Interviewer: The target is bacterial RNA polymerase, with this sequence: MSNDFYTTSIVPHAGLIIKICRAYTDSQEDFEDFYQEACLQIWKSRDAFKEKSKWSTWIYRITLNVCLTLNKKNKRRGTNVEILHEESEKNTAFKDENLNLLYDAIKKLSETDRAVILLHLEENPHKEIATIIGTSPNNIAVRINRIKKQLKIILDGKIN

The starting minibinder is: MSERIRRLLEEIPGEIFGSDDVDIEFLIRRYVGDDAELEAALRSYVREQRRLFRFFMRLVNGEDDDQ

Here is the predicted structure of the unmutated complex.
Amino acid sequence: MSNDFYTTSIVPHAGLIIKICRAYTDSQEDFEDFYQEACLQIWKSRDAFKEKSKWSTWIYRITLNVCLTLNKKNKRRGTNVEILHEESEKNTAFKDENLNLLYDAIKKLSETDRAVILLHLEENPHKEIATIIGTSPNNIAVRINRIKKQLKIILDGKIN
Amino acid sequence: MSERIRRLLEEIPGEIFGSDDVDIEFLIRRYVGDDAELEAALRSYVREQRRLFRFFMRLVNGEDDDQ
């Protein structure tokens, strides 16, 4: 793999990759695996980028797809036992207590709702989010409002 | 190199986003130095976490709208 491509085209967007991978993992080991796989898929897909969107948007969508795919594999592996009651093993690399609360709130959403709200945070138009998710723009608008209410309830009294 | 980025994140003050006006250039000077790769990663990380933090604070503090 070329270090030039990684350094010039992936690393300046590491924050996007970190944000998504953090929202889909509960351990440092899984975070590192998801991050590395995202970087690999971004590199593999570099020739498919046609400049129809910003490069950061392309990275974001590839990373999100990687995380959804890997999360489904992890879910199948130990489905009924670990996901619902696994709590507290905070990743020691992420020490900001307020950010940890925000990511914990995001992780209480379904995998699809996490994708929706993360795309919304990047200011993607509802039409584009709908295309990515495979639904209508009106459905996305309703989902975003519901997700915001859910997040507000989860965080009420914890971060104010 | 996610491992190098991870170590950097362990050293940075945890409350970058809730504090006043943390200057990214100060963080770079203090924690990164001349490592251009790590500098680019830090800038991206701080930007994205600030966007996330601002979104949630607006949500919790009674924002409205949404586009």

All structures and binding effects here are predicted, not measured. What does G14H/L59D do to the binder?

Designer: The modelled interface deteriorates, so the starting design remains the current lead. In helix 4, L59 rests against target K148, L151 and K152, while aspartate keeps only K148. A short, charged side chain probably suits this greasy patch poorly. H14 in helix 2 moves closer to target D96, but its effect cannot be separated.

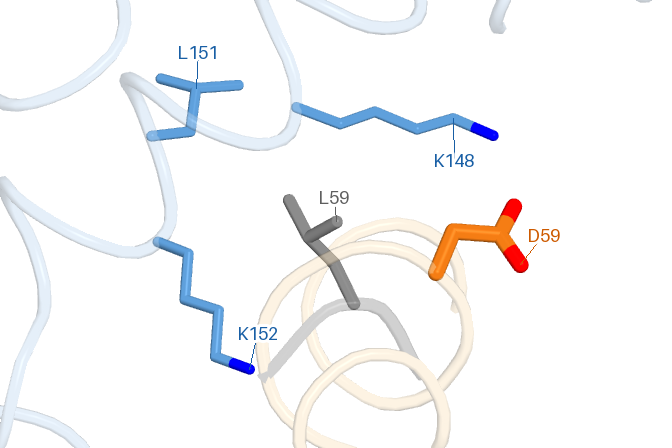
L59D beside target K148, L151 and K152, with the old side chain gray, the new one orange and target residues blue. Dashes in these pictures mark polar contacts in a single prediction; some don't hold up in repeat predictions, and the text doesn't count them.

Interviewer: What about E37T/A41W?

Designer: Predicted binding is about the same, and neither helix 4 edit is kept. Threonine preserves the contacts with target T7 and V11. Where alanine only grazes target V11 and A14, tryptophan covers them, reaches I18 and hydrogen-bonds to Y35. Nearby contacts with target H13 and L16 disappear, perhaps offsetting that.

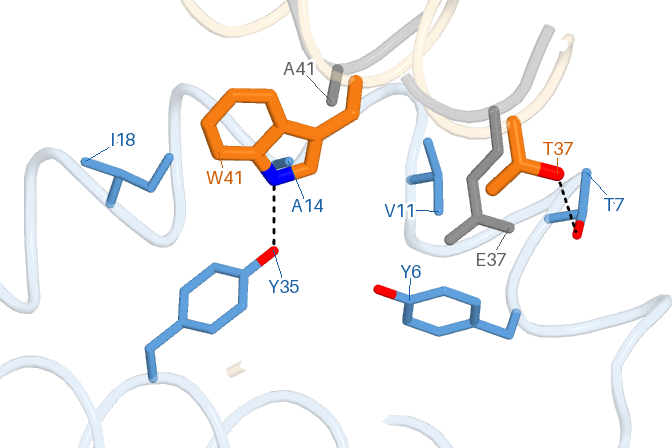
E37T/A41W with target T7, V11, A14, I18 and Y35.

Interviewer: How does L9I/D23T fare?

Designer: It brings a predicted gain and becomes the current lead. In helix 1, L9 only brushes target A93 and F94, whereas isoleucine settles against both, plus I18 and F31. Branching nearer the backbone seems to fit this hydrophobic patch. Position 23 in helix 3 has no lasting target contact either way, so L9I is the likelier cause, though it is not isolated.

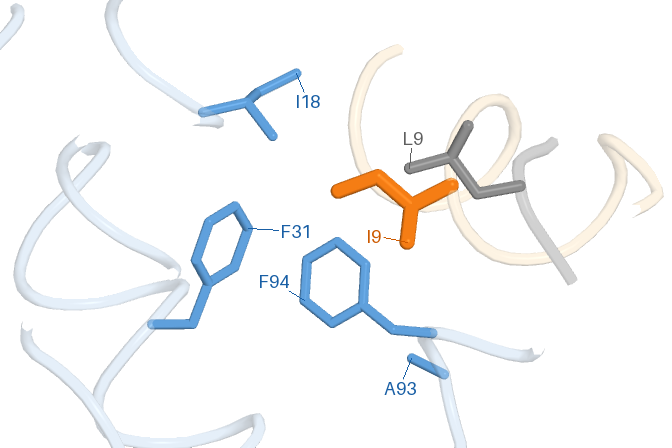
L9I among target I18, F31, A93 and F94.

Interviewer: And E10A/R51K on that design?

Designer: The modelled interface improves, making this the current lead. Alanine in helix 1 gives up most of the glutamate's contact with target A93. In helix 4, lysine retains arginine's salt bridge to target E122, while lying near the like-charged K19. These contacts do not explain the gain.

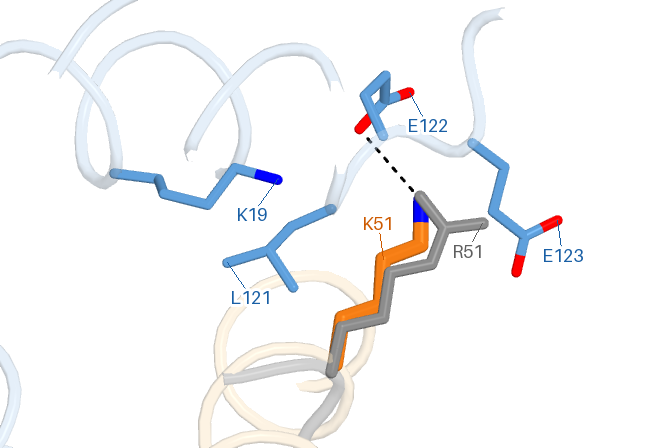
R51K near target K19, L121, E122 and E123.

Interviewer: What happens with R6K/Q49Y?

Designer: That pair is expected to hurt and is dropped. K6 in helix 1 keeps the salt bridge to target E32. In helix 4, Q49 touches target L99 and hydrogen-bonds to Y103; tyrosine does both and also reaches I18 and K19. The ring may crowd the site, but the contacts show no clear cause.

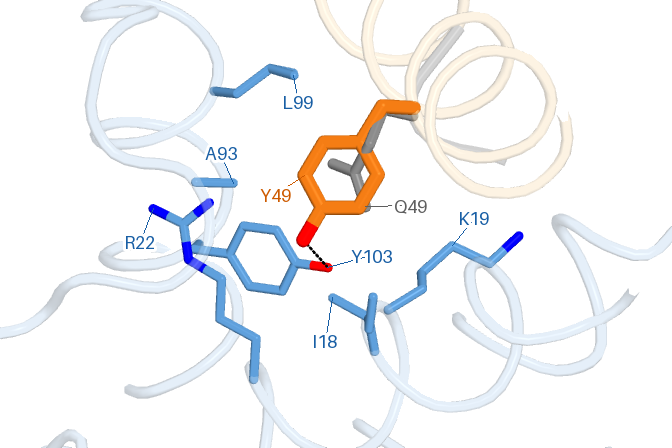
Q49Y with target I18, K19, L99 and Y103.

Interviewer: What comes of I5F/A40T?

Designer: There is little predicted change, so the current lead stays. In helix 1, I5 lies against target I18 and Y35, and phenylalanine trades Y35 for A14. T40 in helix 4 adds target V11 to alanine's contact with P12. This looks like an even exchange of hydrophobic contacts.

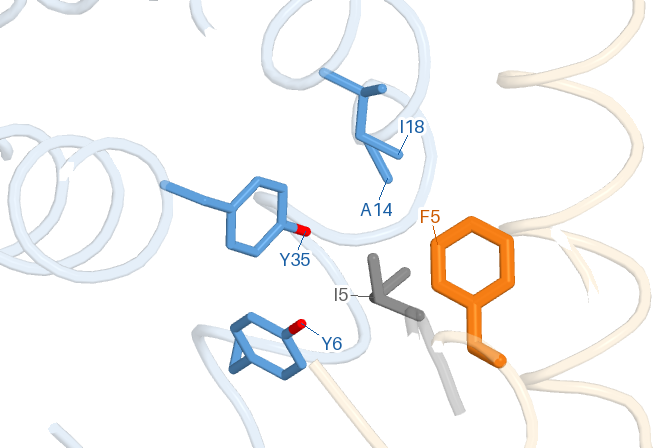
I5F beside target A14, I18 and Y35.

Interviewer: How about A40G/L52H?

Designer: The predicted loss is large. In the current lead, A40 meets target P12, and L52 nestles among target K19, L102 and Y103. The edited binder cannot be placed reliably, so its contacts are unknown. Glycine may loosen helix 4, and polar histidine may be ill suited to leucine's largely hydrophobic seat.

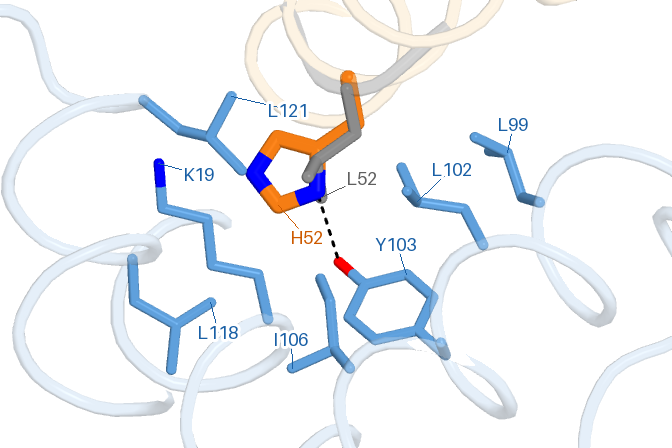
L52H at the site of target K19, L102 and Y103.

Interviewer: And L52F/F53Y?

Designer: This design is predicted to impair binding. F52 keeps leucine's partners and extends to target L118 and L121, while position 53 only skims target N98 and L99 with either ring. At the binder's N-terminal end, contacts with target I18, E32 and Q36 vanish. Extra bulk might shift the binder, though those contacts could simply be fragile.

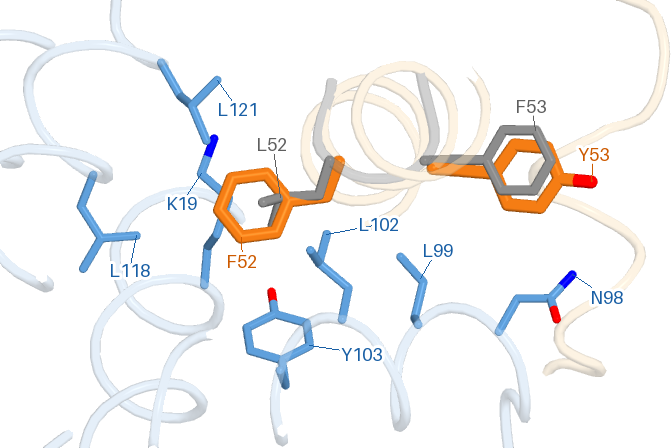
L52F/F53Y with target K19, N98, L99, L102, Y103, L118 and L121.

Interviewer: What does E37T/L52F give?

Designer: The modelled interface deteriorates sharply. T37 still touches target T7 and V11 but lacks the current lead's hydrogen bond to T7. F52 adds target I106 and L121 to leucine's contacts. Both designs with F52 lose ground, suggesting that leucine fits better, although the contacts leave the size of this drop unexplained.

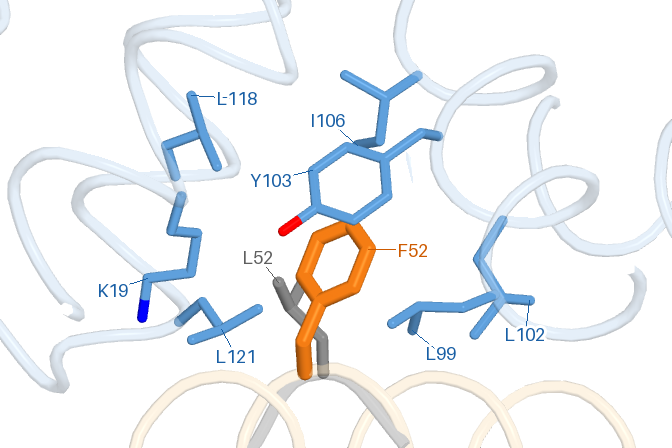
L52F among target K19, L102, Y103, I106 and L121.

Interviewer: What is the outcome for F17W/F55A?

Designer: It is expected to hurt badly. In helix 4, F55 fills a pocket lined by target L102, I117, L121, K148 and L151, and alanine reaches only L121. W17 in helix 2 adds target F94 while retaining D96 and L99. The emptied hydrophobic pocket is the more plausible cause.

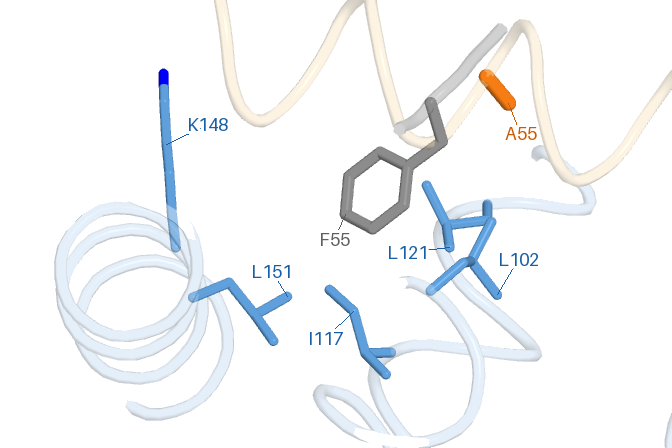
F55A with target L102, I117, L121, K148 and L151.

Interviewer: How does S44N/F56L compare with the current lead?

Designer: It shows a large predicted loss. S44 in helix 4 hydrogen-bonds to the target backbone at P12, A14 and G15; the longer asparagine bonds to G15 and L16 instead. Farther along, L56 keeps target N98 and L102 but exchanges L155 for I159. Either serine's close fit or the aromatic bulk could be what is missed.

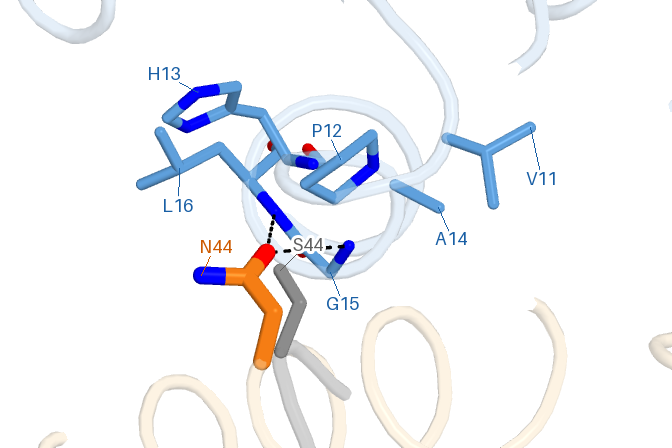
S44N beside target P12, H13, A14, G15 and L16.

Interviewer: And Y45F/F55N?

Designer: These edits are predicted to impair binding severely. F45 in helix 4 keeps target I18 and adds F94. N55 hydrogen-bonds to target E123 and the backbone of L121, but abandons L102, I117, K148 and L151. New polar bonds apparently cannot replace a buried ring, in line with the design carrying F55A.

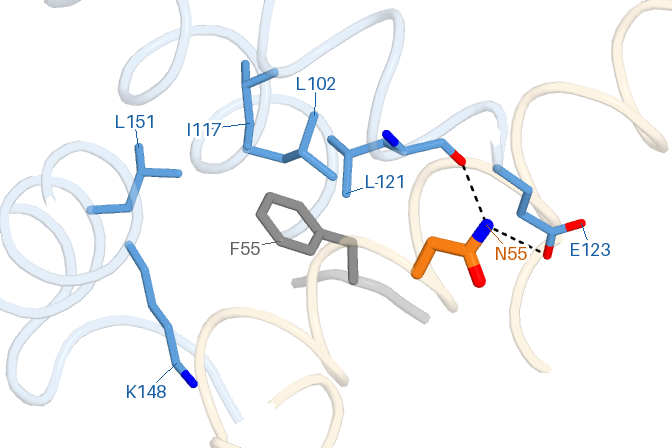
F55N with target L102, I117, L121, E123, K148 and L151.

Interviewer: What about P13R/I16D?

Designer: The modelled interface deteriorates greatly. Neither P13, in a loop, nor I16, in helix 2, holds a persistent target contact. Arginine gains a hydrogen bond to target Q28 and touches A93 and F94, while aspartate lands near the negative target D96. Repulsion may contribute, as may disturbance of the binder's own fold.

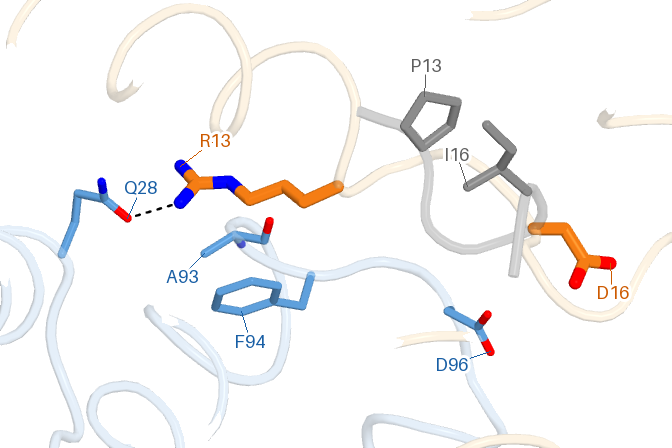
P13R/I16D near target Q28, A93, F94 and D96, with the old binder overlaid on the new pose.

Interviewer: What does E37N/K51R do?

Designer: It yields a predicted loss. N37 still touches target T7 but gives up the hydrogen bond to it and the contact with V11, possibly because it is shorter than glutamate. Restoring R51 preserves the salt bridge to target E122. The visible cost is at position 37, but the reversal may matter too.

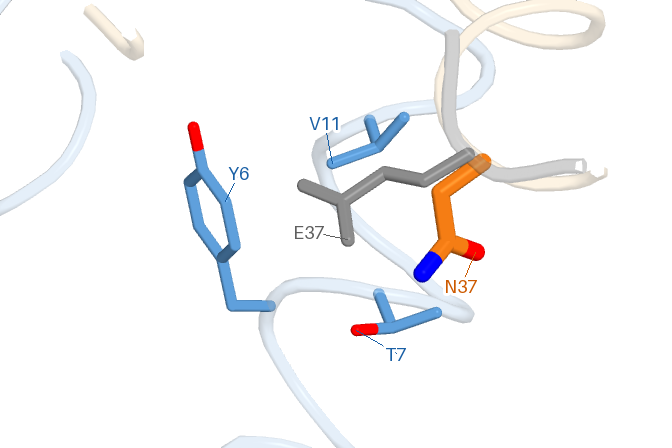
E37N beside target Y6, T7 and V11.

Interviewer: How does A41E/L59A turn out?

Designer: It is expected to hurt considerably. In the current lead, L59 leans on target K148, L151 and L155, whereas alanine scarcely reaches K148 and K152. E41 brings a charge against the nonpolar target V11. Both could be costly, and the earlier design with L59D also points to a need for hydrophobic bulk at 59.

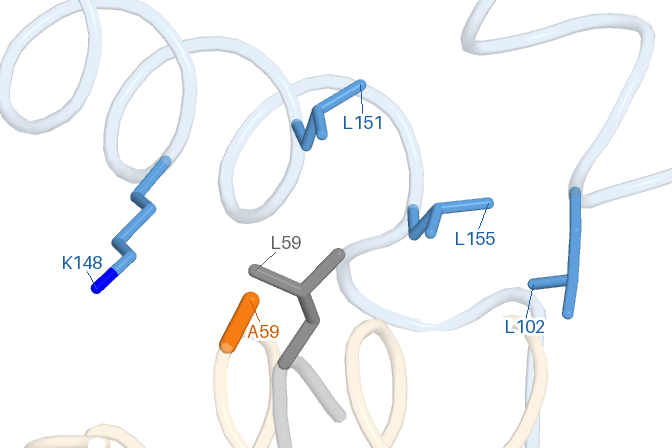
L59A with target L102, K148, L151 and L155.

Interviewer: And E48L/Q67T?

Designer: A large predicted loss follows. E48 in helix 4 lies along target G15 and L16 and forms a salt bridge with K19, which leucine cannot do. Q67, at the binder's tail, has no stable target partner. Losing the charge pair is the likelier explanation, but the new design's placement is too uncertain to confirm it.

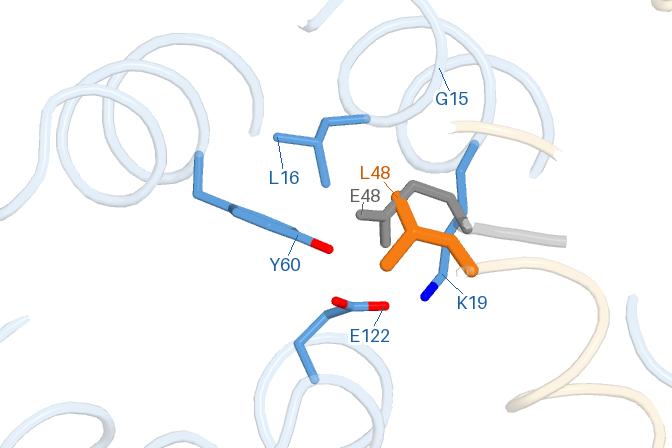
E48L at the site of target G15, L16, K19 and E122.

Interviewer: What happens with A10E/I16D?

Designer: This design is predicted to impair binding strongly. E10 regains contact with target A93, and binder Q49 loses its hydrogen bond to target Y103. Here D16 has no consistent target contact, so repulsion from D96 cannot account for both designs containing it. Isoleucine may instead support the binder's fold.

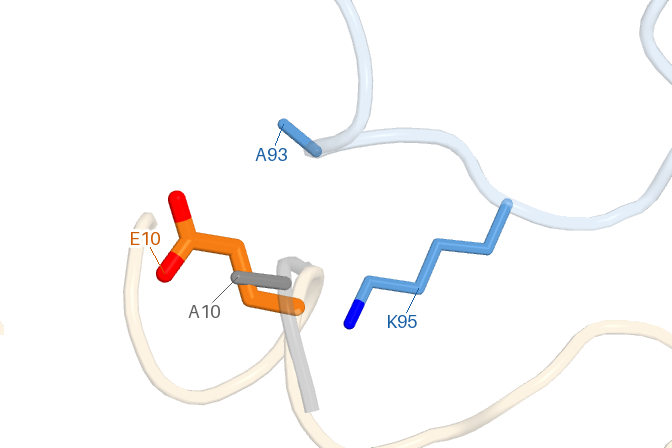
A10E beside target A93 and K95.

Interviewer: How about I5L/V22A?

Designer: The modelled interface holds about level, and the edits are not adopted. L5 loses target Y35 and only grazes I18, which binder M1 now contacts, perhaps in compensation. Position 22 in helix 3 makes no regular target contact before or after. Position 5 seems tolerant of different hydrophobic shapes.

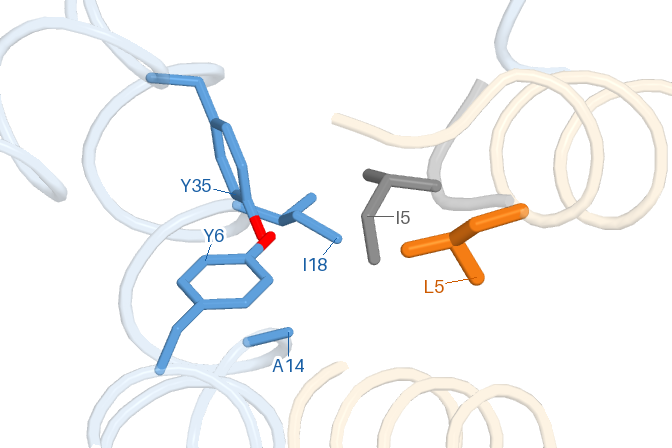
I5L with target A14, I18 and Y35.

Interviewer: What does A10E/F55L give?

Designer: The result is a predicted loss. E10 again meets target A93, but L55 retains only target L121 from phenylalanine's pocket. Even a hydrophobic replacement seems to need the ring's reach, though the restored glutamate may share the blame.

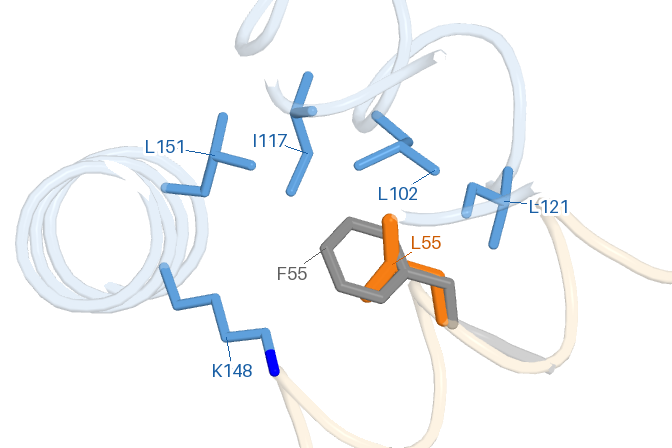
F55L among target L102, I117, L121, K148 and L151.

Interviewer: Which design is best overall?

Designer: The current lead, carrying L9I/E10A/D23T/R51K, shows a large predicted gain over the start and has a confidently modelled interface. Its sequence is: MSERIRRLIAEIPGEIFGSDDVTIEFLIRRYVGDDAELEAALRSYVREQRKLFRFFMRLVNGEDDDQ

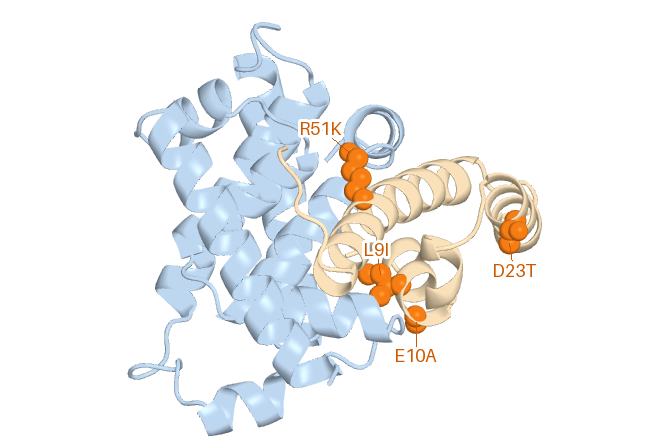
The whole final complex, with the target pale blue, the binder pale orange and the side chains of L9I/E10A/D23T/R51K as orange spheres.

Interviewer: What does this target want from a binder?

Designer: Because edits come in pairs, individual roles are inferred. The predictions favor a hydrophobic face on helix 4: leucine at 52 against target L102 and Y103, phenylalanine at 55 in the pocket by I117 and L121, and phenylalanine at 56 with leucine at 59 around target L155.

Earlier in that helix, they favor well-matched polar groups. Binder E37 bonds to target T7, the small S44 to the target backbone, and Q49 to target Y103, while E48 and K51 pair with target K19 and E122. On helix 1, they favor isoleucine at 9 against target I18, F31 and F94, with alanine at 10, and accept several hydrophobic residues at 5.

They disfavor smaller or polar residues at 55 and 59, rings at 52, removing the charge at 48, and aspartate at 16. Added contacts alone are a poor guide, since the designs with larger rings at 41, 49 or 52 bring no predicted gain.